Replacements in a 94-residue minibinder against a putative glucokinase regulator family protein

The target was a putative glucokinase regulator family protein from Botryosphaeriaceae, possibly a single domain of it. No protein described here was made or assayed; the structures and the effects on binding are all computed predictions.

Target sequence: MSEPNMYSFISPIMTANLQQGRPRDSRATTASASTAATREGPGRESTLDICQAMHSENANVGAAVEACLPAIAKAIDLIGPRVARGGRVIYLGSGPGGRYGILEAAEAQANPSIPPRRFVGQLAGGDIAMRYEAEGVDESIDLGKADLAVLSPPLNPELDTVVGILLPMSSLYVLGGLKFAKDMGCLVLGIARMRIGAIGSICNHVVECNTEGPEMGFKAGLALKMILGMITDGVNHKAATGRRGAPHR

Starting design: MTAPDSGRPLEDDNYFEELLESYSRFVLEDEDIGAALRAAMSSSSSGSPSPEARRAFIEFALRRFRAAGFSDRDLKLGDLFLDVMLDVLAEQAR

Backbone model:
């Protein structure tokens, strides 16, 4: 048997880093929303100046989402046919990213053009985690698997899609759930702020949207809201168009 | 070969990437892991190791990672990484 080709497993970012000998700077990088607050001479700063600085810090979110539109479109094209056949989309997340998934599912539930329970939010720690930090849940691979294993109705690998909100990318809860869904044969997608590396092979597709700044900060949350909205509305549009494109049913 | 400094949080994007790179380097460069990987991949004519062979390889590789200084937290990610790596390699094999 020939030896496995490990180089095809290495991500392009890992390959580039190895070839360049890139210096590592581990000091980040929580500063995006606080620029106005860290200025010398705070007594001269107006409230309008602070708002303008905060607004200016957000100026690149639209461009970052624009750059990932092809990946978003591919996600919609992968999911749409399954939803047209009655499949669900499960937005799986932990922490703030997972709360965006819950919000998106709730907005879909309120939309009369979307069949009920078609978009589902699954949050590490359950309903209490919407209001309070649930310590340790985001570090449990087993909880991620268990939460999907006990869904009602059970996951249907032929119809259902799991979209993992990998914000942060290191959420073991989300990664565990995605691995479980992949092993069942579901369509598995990820949403991440930057390249997910080799572990991204869990997903059939990953939407990577880099907004600079904290991994799950205001800019990343704003981009996530846009991405989830596009996926939900786009998938619903594709599913409905597919039904109308079949004349007389 | 040594593990990255495990005192850093996983939410640090640089540390998460360094950790994934470290697992890859260990698999590529550790002769005993490499031999165990080849044995696991050869255990089935389909190119996909049995569940037992997968678990045995992963447990062996994780022992080597632990000996290199990976923390218990980082070994949980290592476990998942190795499982995913085997999936990828099995898809490539004939």

The starting design, which served as the first baseline, was modelled with helices 1 and 4 providing most of the interface. On helix 4, the binder's K76 and L77 lay against target L172, L80 and V84 against K179 and I202, and F81 against F9 and I199, while D83 and D87 formed salt bridges with K179. On helix 1, F16 met target M169 and S170, L20 met I199, and D13 formed a salt bridge with R193; E18 and E21 both paired with R24. In the loop before helix 1, E11 touched P168 but sat near the like-charged D138. Helix 2 reached the target's N-terminal segment through R38 and M41.

The first mutant combined D12Y, in the loop before helix 1, with D13Y and V27W on that helix. It was predicted to be harmful. D13 had paired with target R193, although E215 was also close, and V27 had touched M6; D12 had no lasting contact. The mutant's pose was too uncertain for its new contacts to be read. Loss of the negative charge facing R193 may have contributed.

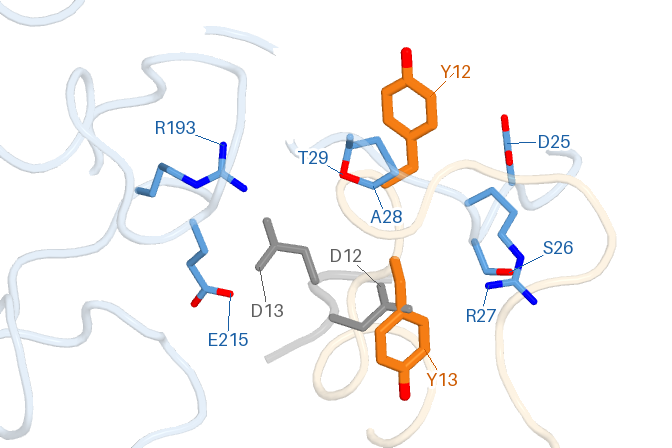
D13Y and D12Y (new side chains orange, old ones gray) laid onto the earlier design's pose, with target residues including R193 and E215 in blue. Throughout, dashed lines are the polar contacts of just the one model drawn; the text counts only contacts that most of the models share.

The next mutant carried E18H on helix 1 and L77I and D83W on helix 4. The combination was predicted to be very harmful. In the baseline, E18 paired with target R24, L77 rested on L172 and D83 paired with K179. The model could not place the mutant reliably. One plausible reason is that tryptophan has no charge with which to answer K179.

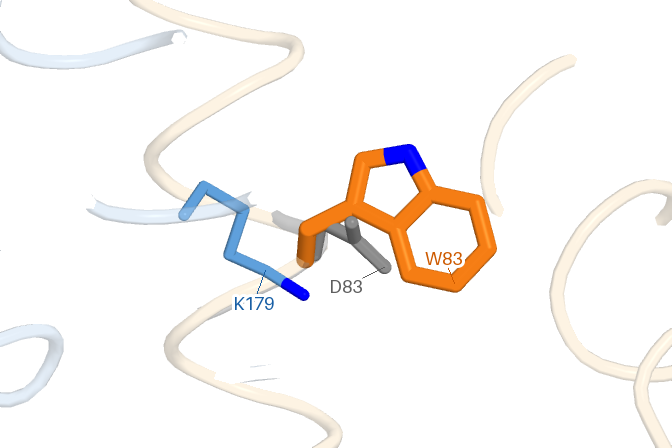
D83W laid onto the earlier design's pose, with target K179.

M85V and L89R, both on helix 4, were then introduced together. Their joint effect was predicted to be very harmful. M85 had lain against target M6 and F9, and L89 against P4 and M6, but the mutant's own arrangement was unreliable. Arginine probably suited this greasy patch poorly because it brings a charge, though the two replacements were not separated.

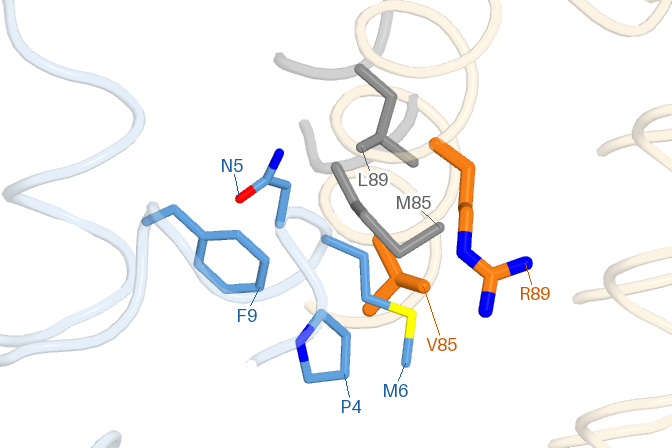
M85V and L89R, with target P4, N5, M6 and F9.

Another mutant paired R8S, near the start of the chain, with K76Y on helix 4. Again the prediction was very harmful. R8 had no steady contact with the target, whereas K76 lay along L172. No trustworthy pose was obtained. The bulk of tyrosine may have been hard to fit beside L172.

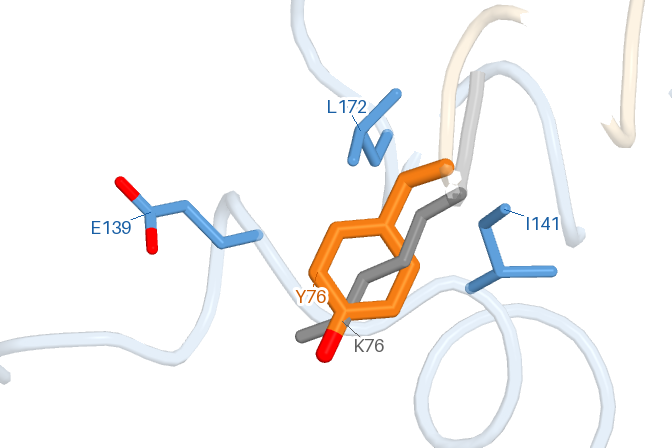
K76Y laid onto the earlier design's pose, with target E139, I141 and L172.

Three replacements came next: E11K in the loop before helix 1, E17L on helix 1 and K76A on helix 4. Together they were predicted to be very helpful, and all three were carried into the new baseline. K11 kept the contact with target P168 without the like-charge proximity to D138. E17 had only grazed M194 and R195, while L17 settled on Q20 and M169; A76 made just light contact with I141 and L172. E21 lost its salt bridge with R24, so the gain did not come from adding charge pairs. Relief of repulsion at D138 and better greasy contact at M169 are both reasonable inferences, but neither was isolated.

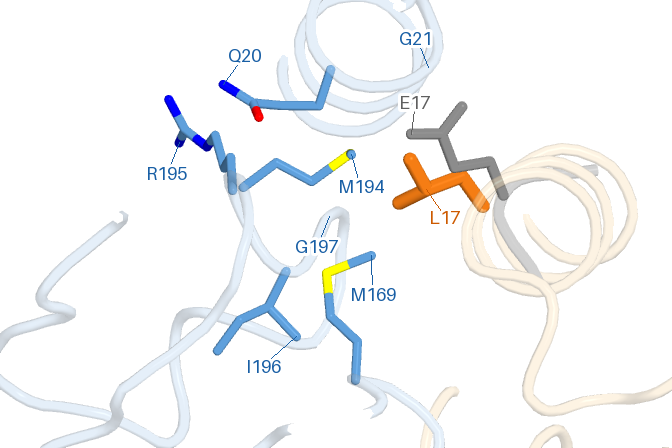
E17L, with target residues including Q20, M169, M194 and R195.

Against this baseline, L77A and D83N were made together on helix 4. They were predicted to be very harmful. L77 had rested on target L172 and D83 had paired with K179; with both replaced, confidence in the pose was lost. Asparagine, like tryptophan at this position earlier, lacks the charge to pair with K179, which may be part of the reason.

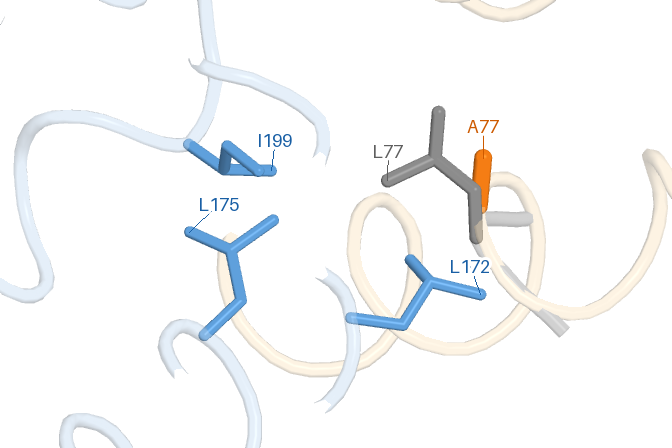
L77A laid onto the earlier design's pose, with target L172, L175 and I199.

The following mutant joined R73K and M85Q, both on helix 4. It was predicted to be helpful, and both replacements entered the baseline. R73 had made only slight contact with target E139 and L172, and K73 made none that lasted. Q85 kept M85's contact with F9 and added a side-chain hydrogen bond to the backbone of A198. That bond probably accounts for much of the gain, even though V27, L28 and V88 each lost a contact.

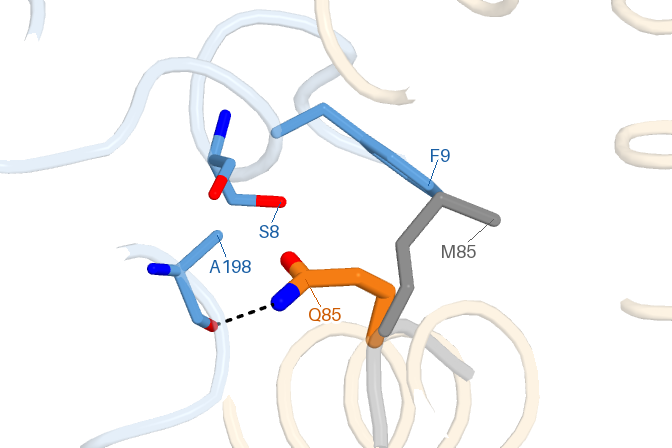
M85Q, with target S8, F9 and A198.

E21H on helix 1 was next combined with Q85I on helix 4. The pair was predicted to be very harmful. H21 had no steady contact where E21 had touched target M14, and I85 moved to I10, giving up both F9 and the hydrogen bond to A198. The binder also shifted on the target, and K11 came away from P168. Isoleucine's inability to form a side-chain hydrogen bond is a likely factor.

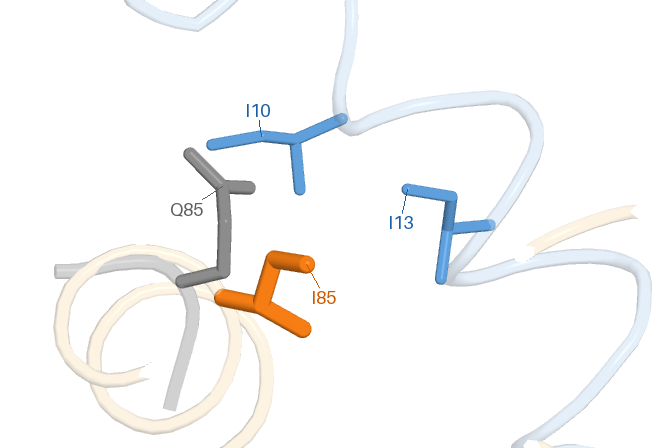
Q85I, with the old binder laid onto the new pose and target I10 and I13 shown.

F16M and L20K changed two positions on helix 1. They were predicted to be very harmful. In the baseline, F16 reached target M169, S170, L175 and I199, and L20 also lay on I199. The altered complex could not be modelled with confidence. A charged lysine facing I199 is a poor chemical match, while methionine lacks the aromatic ring of phenylalanine; which mattered more is unknown.

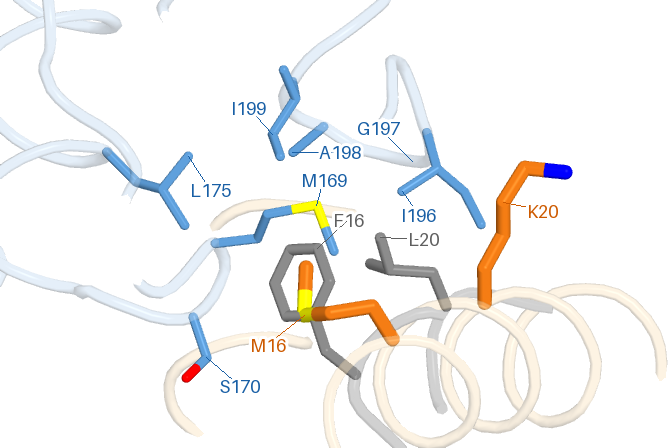
F16M and L20K, with target residues including M169, S170, L175 and I199.

K11Y in the loop, L17E on helix 1 and I58M on helix 3 made up another mutant. The prediction was very harmful. Y11 lost the contact with target P168 and the backbone hydrogen bond to S170, while E17 kept I13 but lost M169 and M194. Position 58 had no steady contact before or after. Glutamate's charge probably suits this greasy surface less well than leucine.

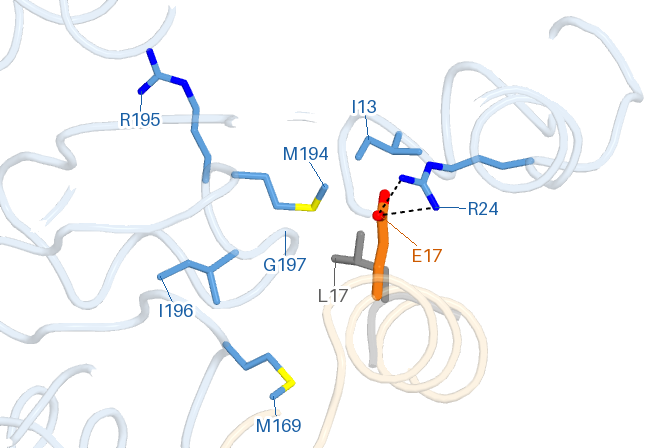
L17E, with target residues including I13, M169 and M194.

K11R in the loop was then tested with V84T on helix 4. This mutant was predicted to be harmful. R11 kept both of K11's contacts, with target P168 and the backbone of S170. T84 held on to I199 and I202 but lost K179, and nearby Q85 lost its hydrogen bond to A198. New contacts from S24 to M14 and from R38 to E3 and P4 did not make up the difference. The more polar threonine may have weakened the greasy contact here.

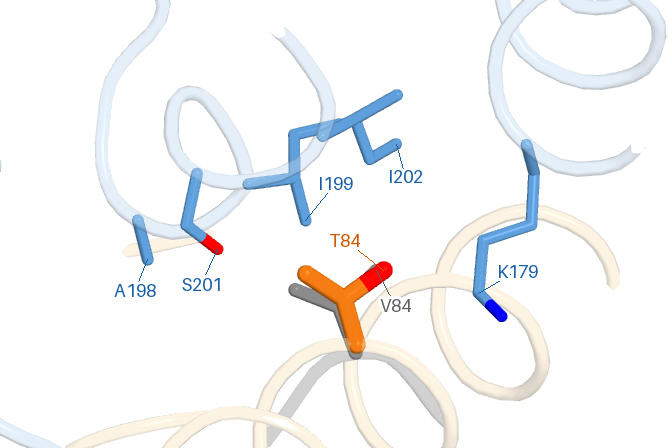
V84T, with target residues including K179, I199 and I202.

L17E returned, this time with A68D on helix 3. The combination was predicted to be very harmful. E17 kept target M169 but lost I13 and M194, and K11 again lost P168. Position 68 made no steady contact with either residue. K73 gained a salt bridge with E139, which evidently did not compensate. The likeliest explanation is once more a charge placed among greasy neighbors, although A68D was not tested alone.

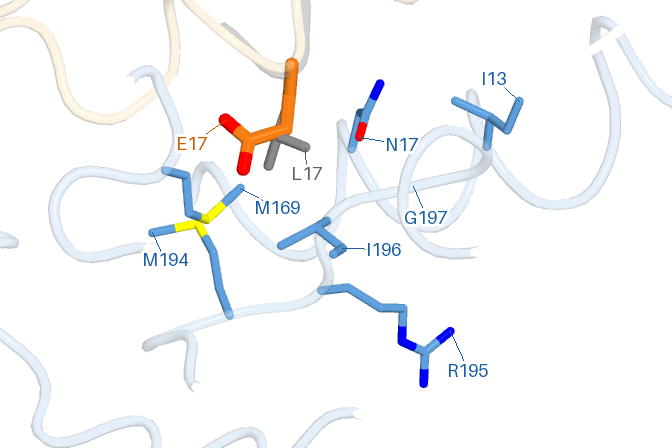
L17E, with target residues including I13, M169 and M194.

The next mutant held K11T in the loop, S24Q on helix 1 and V84W on helix 4. It was predicted to be very harmful. K11 had held target P168 and S170, the S24 side chain had hydrogen-bonded to the backbone of F9, and V84 had lain on K179, I199 and I202. None of these could be followed into the mutant, whose pose was unreliable. Tryptophan is far larger than valine and may not have fitted.

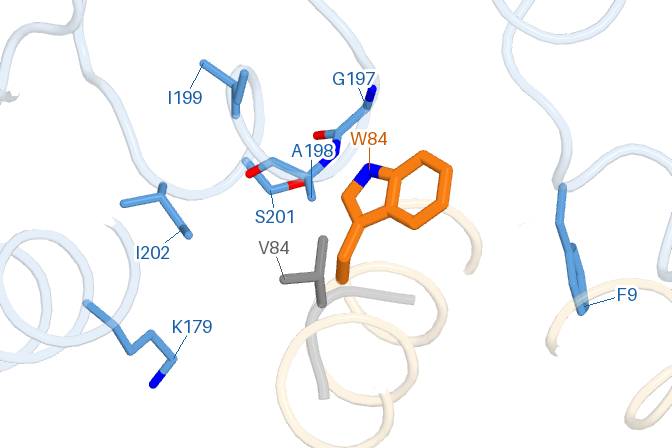
V84W, with target residues including K179, I199 and I202.

F16I and E21Y on helix 1 were combined with D87G on helix 4. The result was predicted to be very harmful. F16 had its four contacts around target M169 and I199, E21 touched M14, and D87 paired with K179. The model again failed to settle on a pose. Glycine removes the charge that answered K179, one probable cause among three changes.

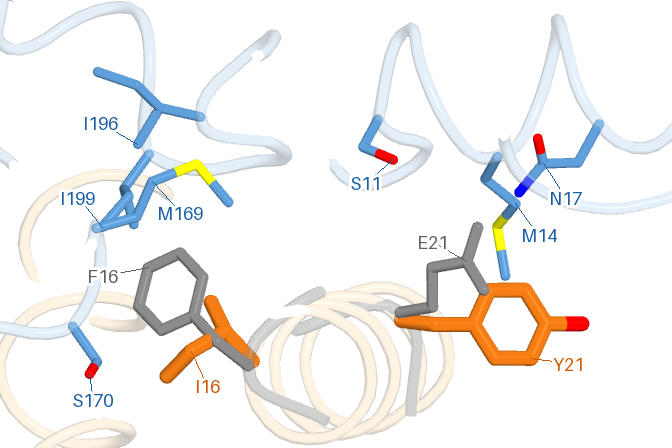
F16I and E21Y laid onto the earlier design's pose, with target residues including M14, M169, S170 and I199.

N14R and E21D on helix 1 were joined with Q85L on helix 4. Together they were predicted to be harmful. R14 gained a side-chain hydrogen bond to the backbone of target G21, but D21 only skimmed M14. L85 stayed against F9 and lost the bond to A198, which leucine's side chain cannot make; this may have outweighed the gain at position 14.

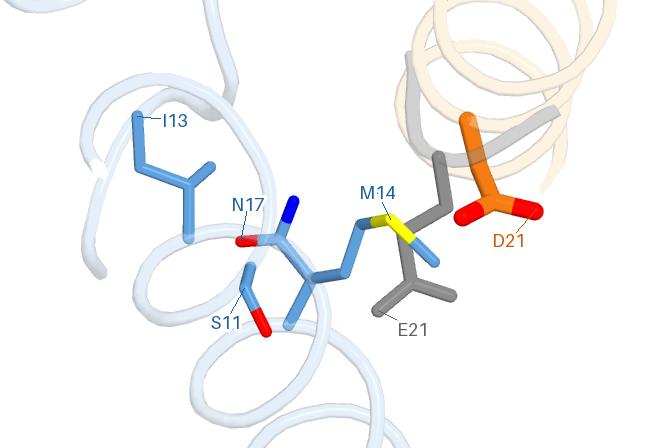
E21D, with target S11, I13, M14 and N17.

L17V and S24M, both on helix 1, formed another mutant. The pair was predicted to be harmless, with binding about equal to the baseline, which was retained. V17 made only light contact with target M169, M194 and R195, and M24 exchanged the hydrogen bond to F9's backbone for contact with I10. Both new side chains are greasy, which may explain the tolerance, but offsetting effects cannot be excluded.

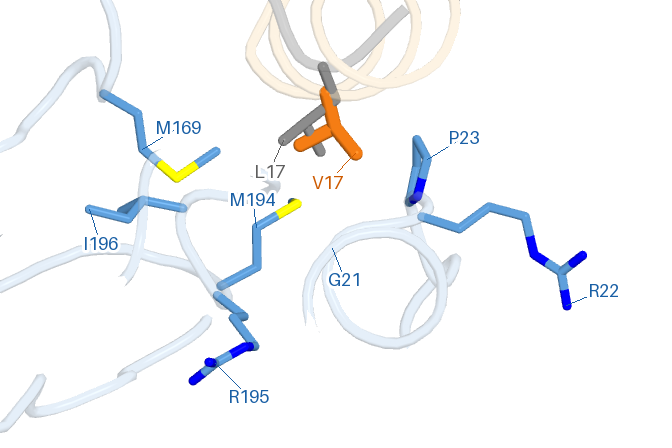
L17V, with target residues including M169, M194 and R195.

L10I in the loop, L37F on helix 2 and L89Q on helix 4 were introduced together. They were predicted to be harmful. I10 kept its backbone hydrogen bond to target S170, and F37 kept F9 while trading M6 for P4. Q89 made only slight contact with P4, S8 and F9, where L89 had lain firmly on P4, N5 and F9. A new salt bridge from E91 to K182 did not rescue the mutant. Glutamine's polarity at position 89 is a possible cause.

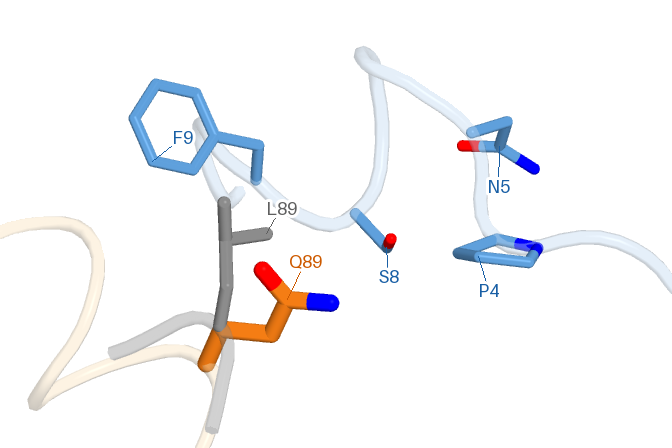
L89Q, with target P4, N5, S8 and F9.

The best design overall was therefore the baseline carrying E11K, E17L, R73K, K76A and M85Q, predicted to bind far better than the starting design.

Final design: MTAPDSGRPLKDDNYFLELLESYSRFVLEDEDIGAALRAAMSSSSSGSPSPEARRAFIEFALRRFRAAGFSDKDLALGDLFLDVQLDVLAEQAR

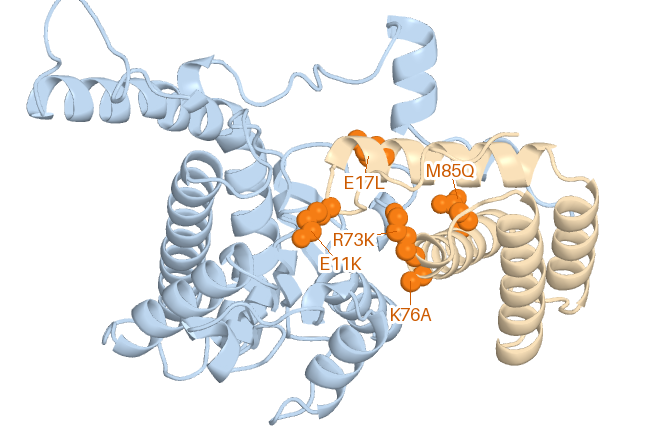
The whole final complex, with the target in pale blue, the binder in pale orange and the side chains that differ from the start as orange spheres.

The predictions favor a binder that lays two mostly greasy helix faces on this target and places a few polar groups precisely. On helix 1, F16 and L20 cover target M169, L175 and I199; both replacements of F16 removed its aromatic ring and accompanied lost poses. Position 17 favors a greasy side chain near I13, M169 and M194: leucine arrived in a very helpful mutant, valine was tolerated alongside S24M, and glutamate appeared in two very harmful ones.

On helix 4, L77, L80, F81 and V84 form the greasy core against L172, L175, K179, I199 and I202. Threonine and tryptophan at position 84 both came in harmful mutants. L89 suits the patch around P4 and F9 better than arginine or glutamine appeared to. D83 and D87 offer negative charge to K179, and no mutant that removed either charge fared well. Position 85 favors glutamine, which can touch F9 and hydrogen-bond to A198; mutants replacing it with isoleucine or leucine were harmful. Beside L172, a small residue at position 76 looks safer than tyrosine.

In the loop, position 11 favors a positively charged side chain near P168 and D138; arginine preserved lysine's contacts, though its mutant was harmful overall. What to avoid, then, is charge against the greasy patches, excess bulk at tight positions and loss of the acids facing K179. Since nearly every mutant combined several replacements, these are well-supported leanings at positions 17 and 85 and more tentative ones elsewhere.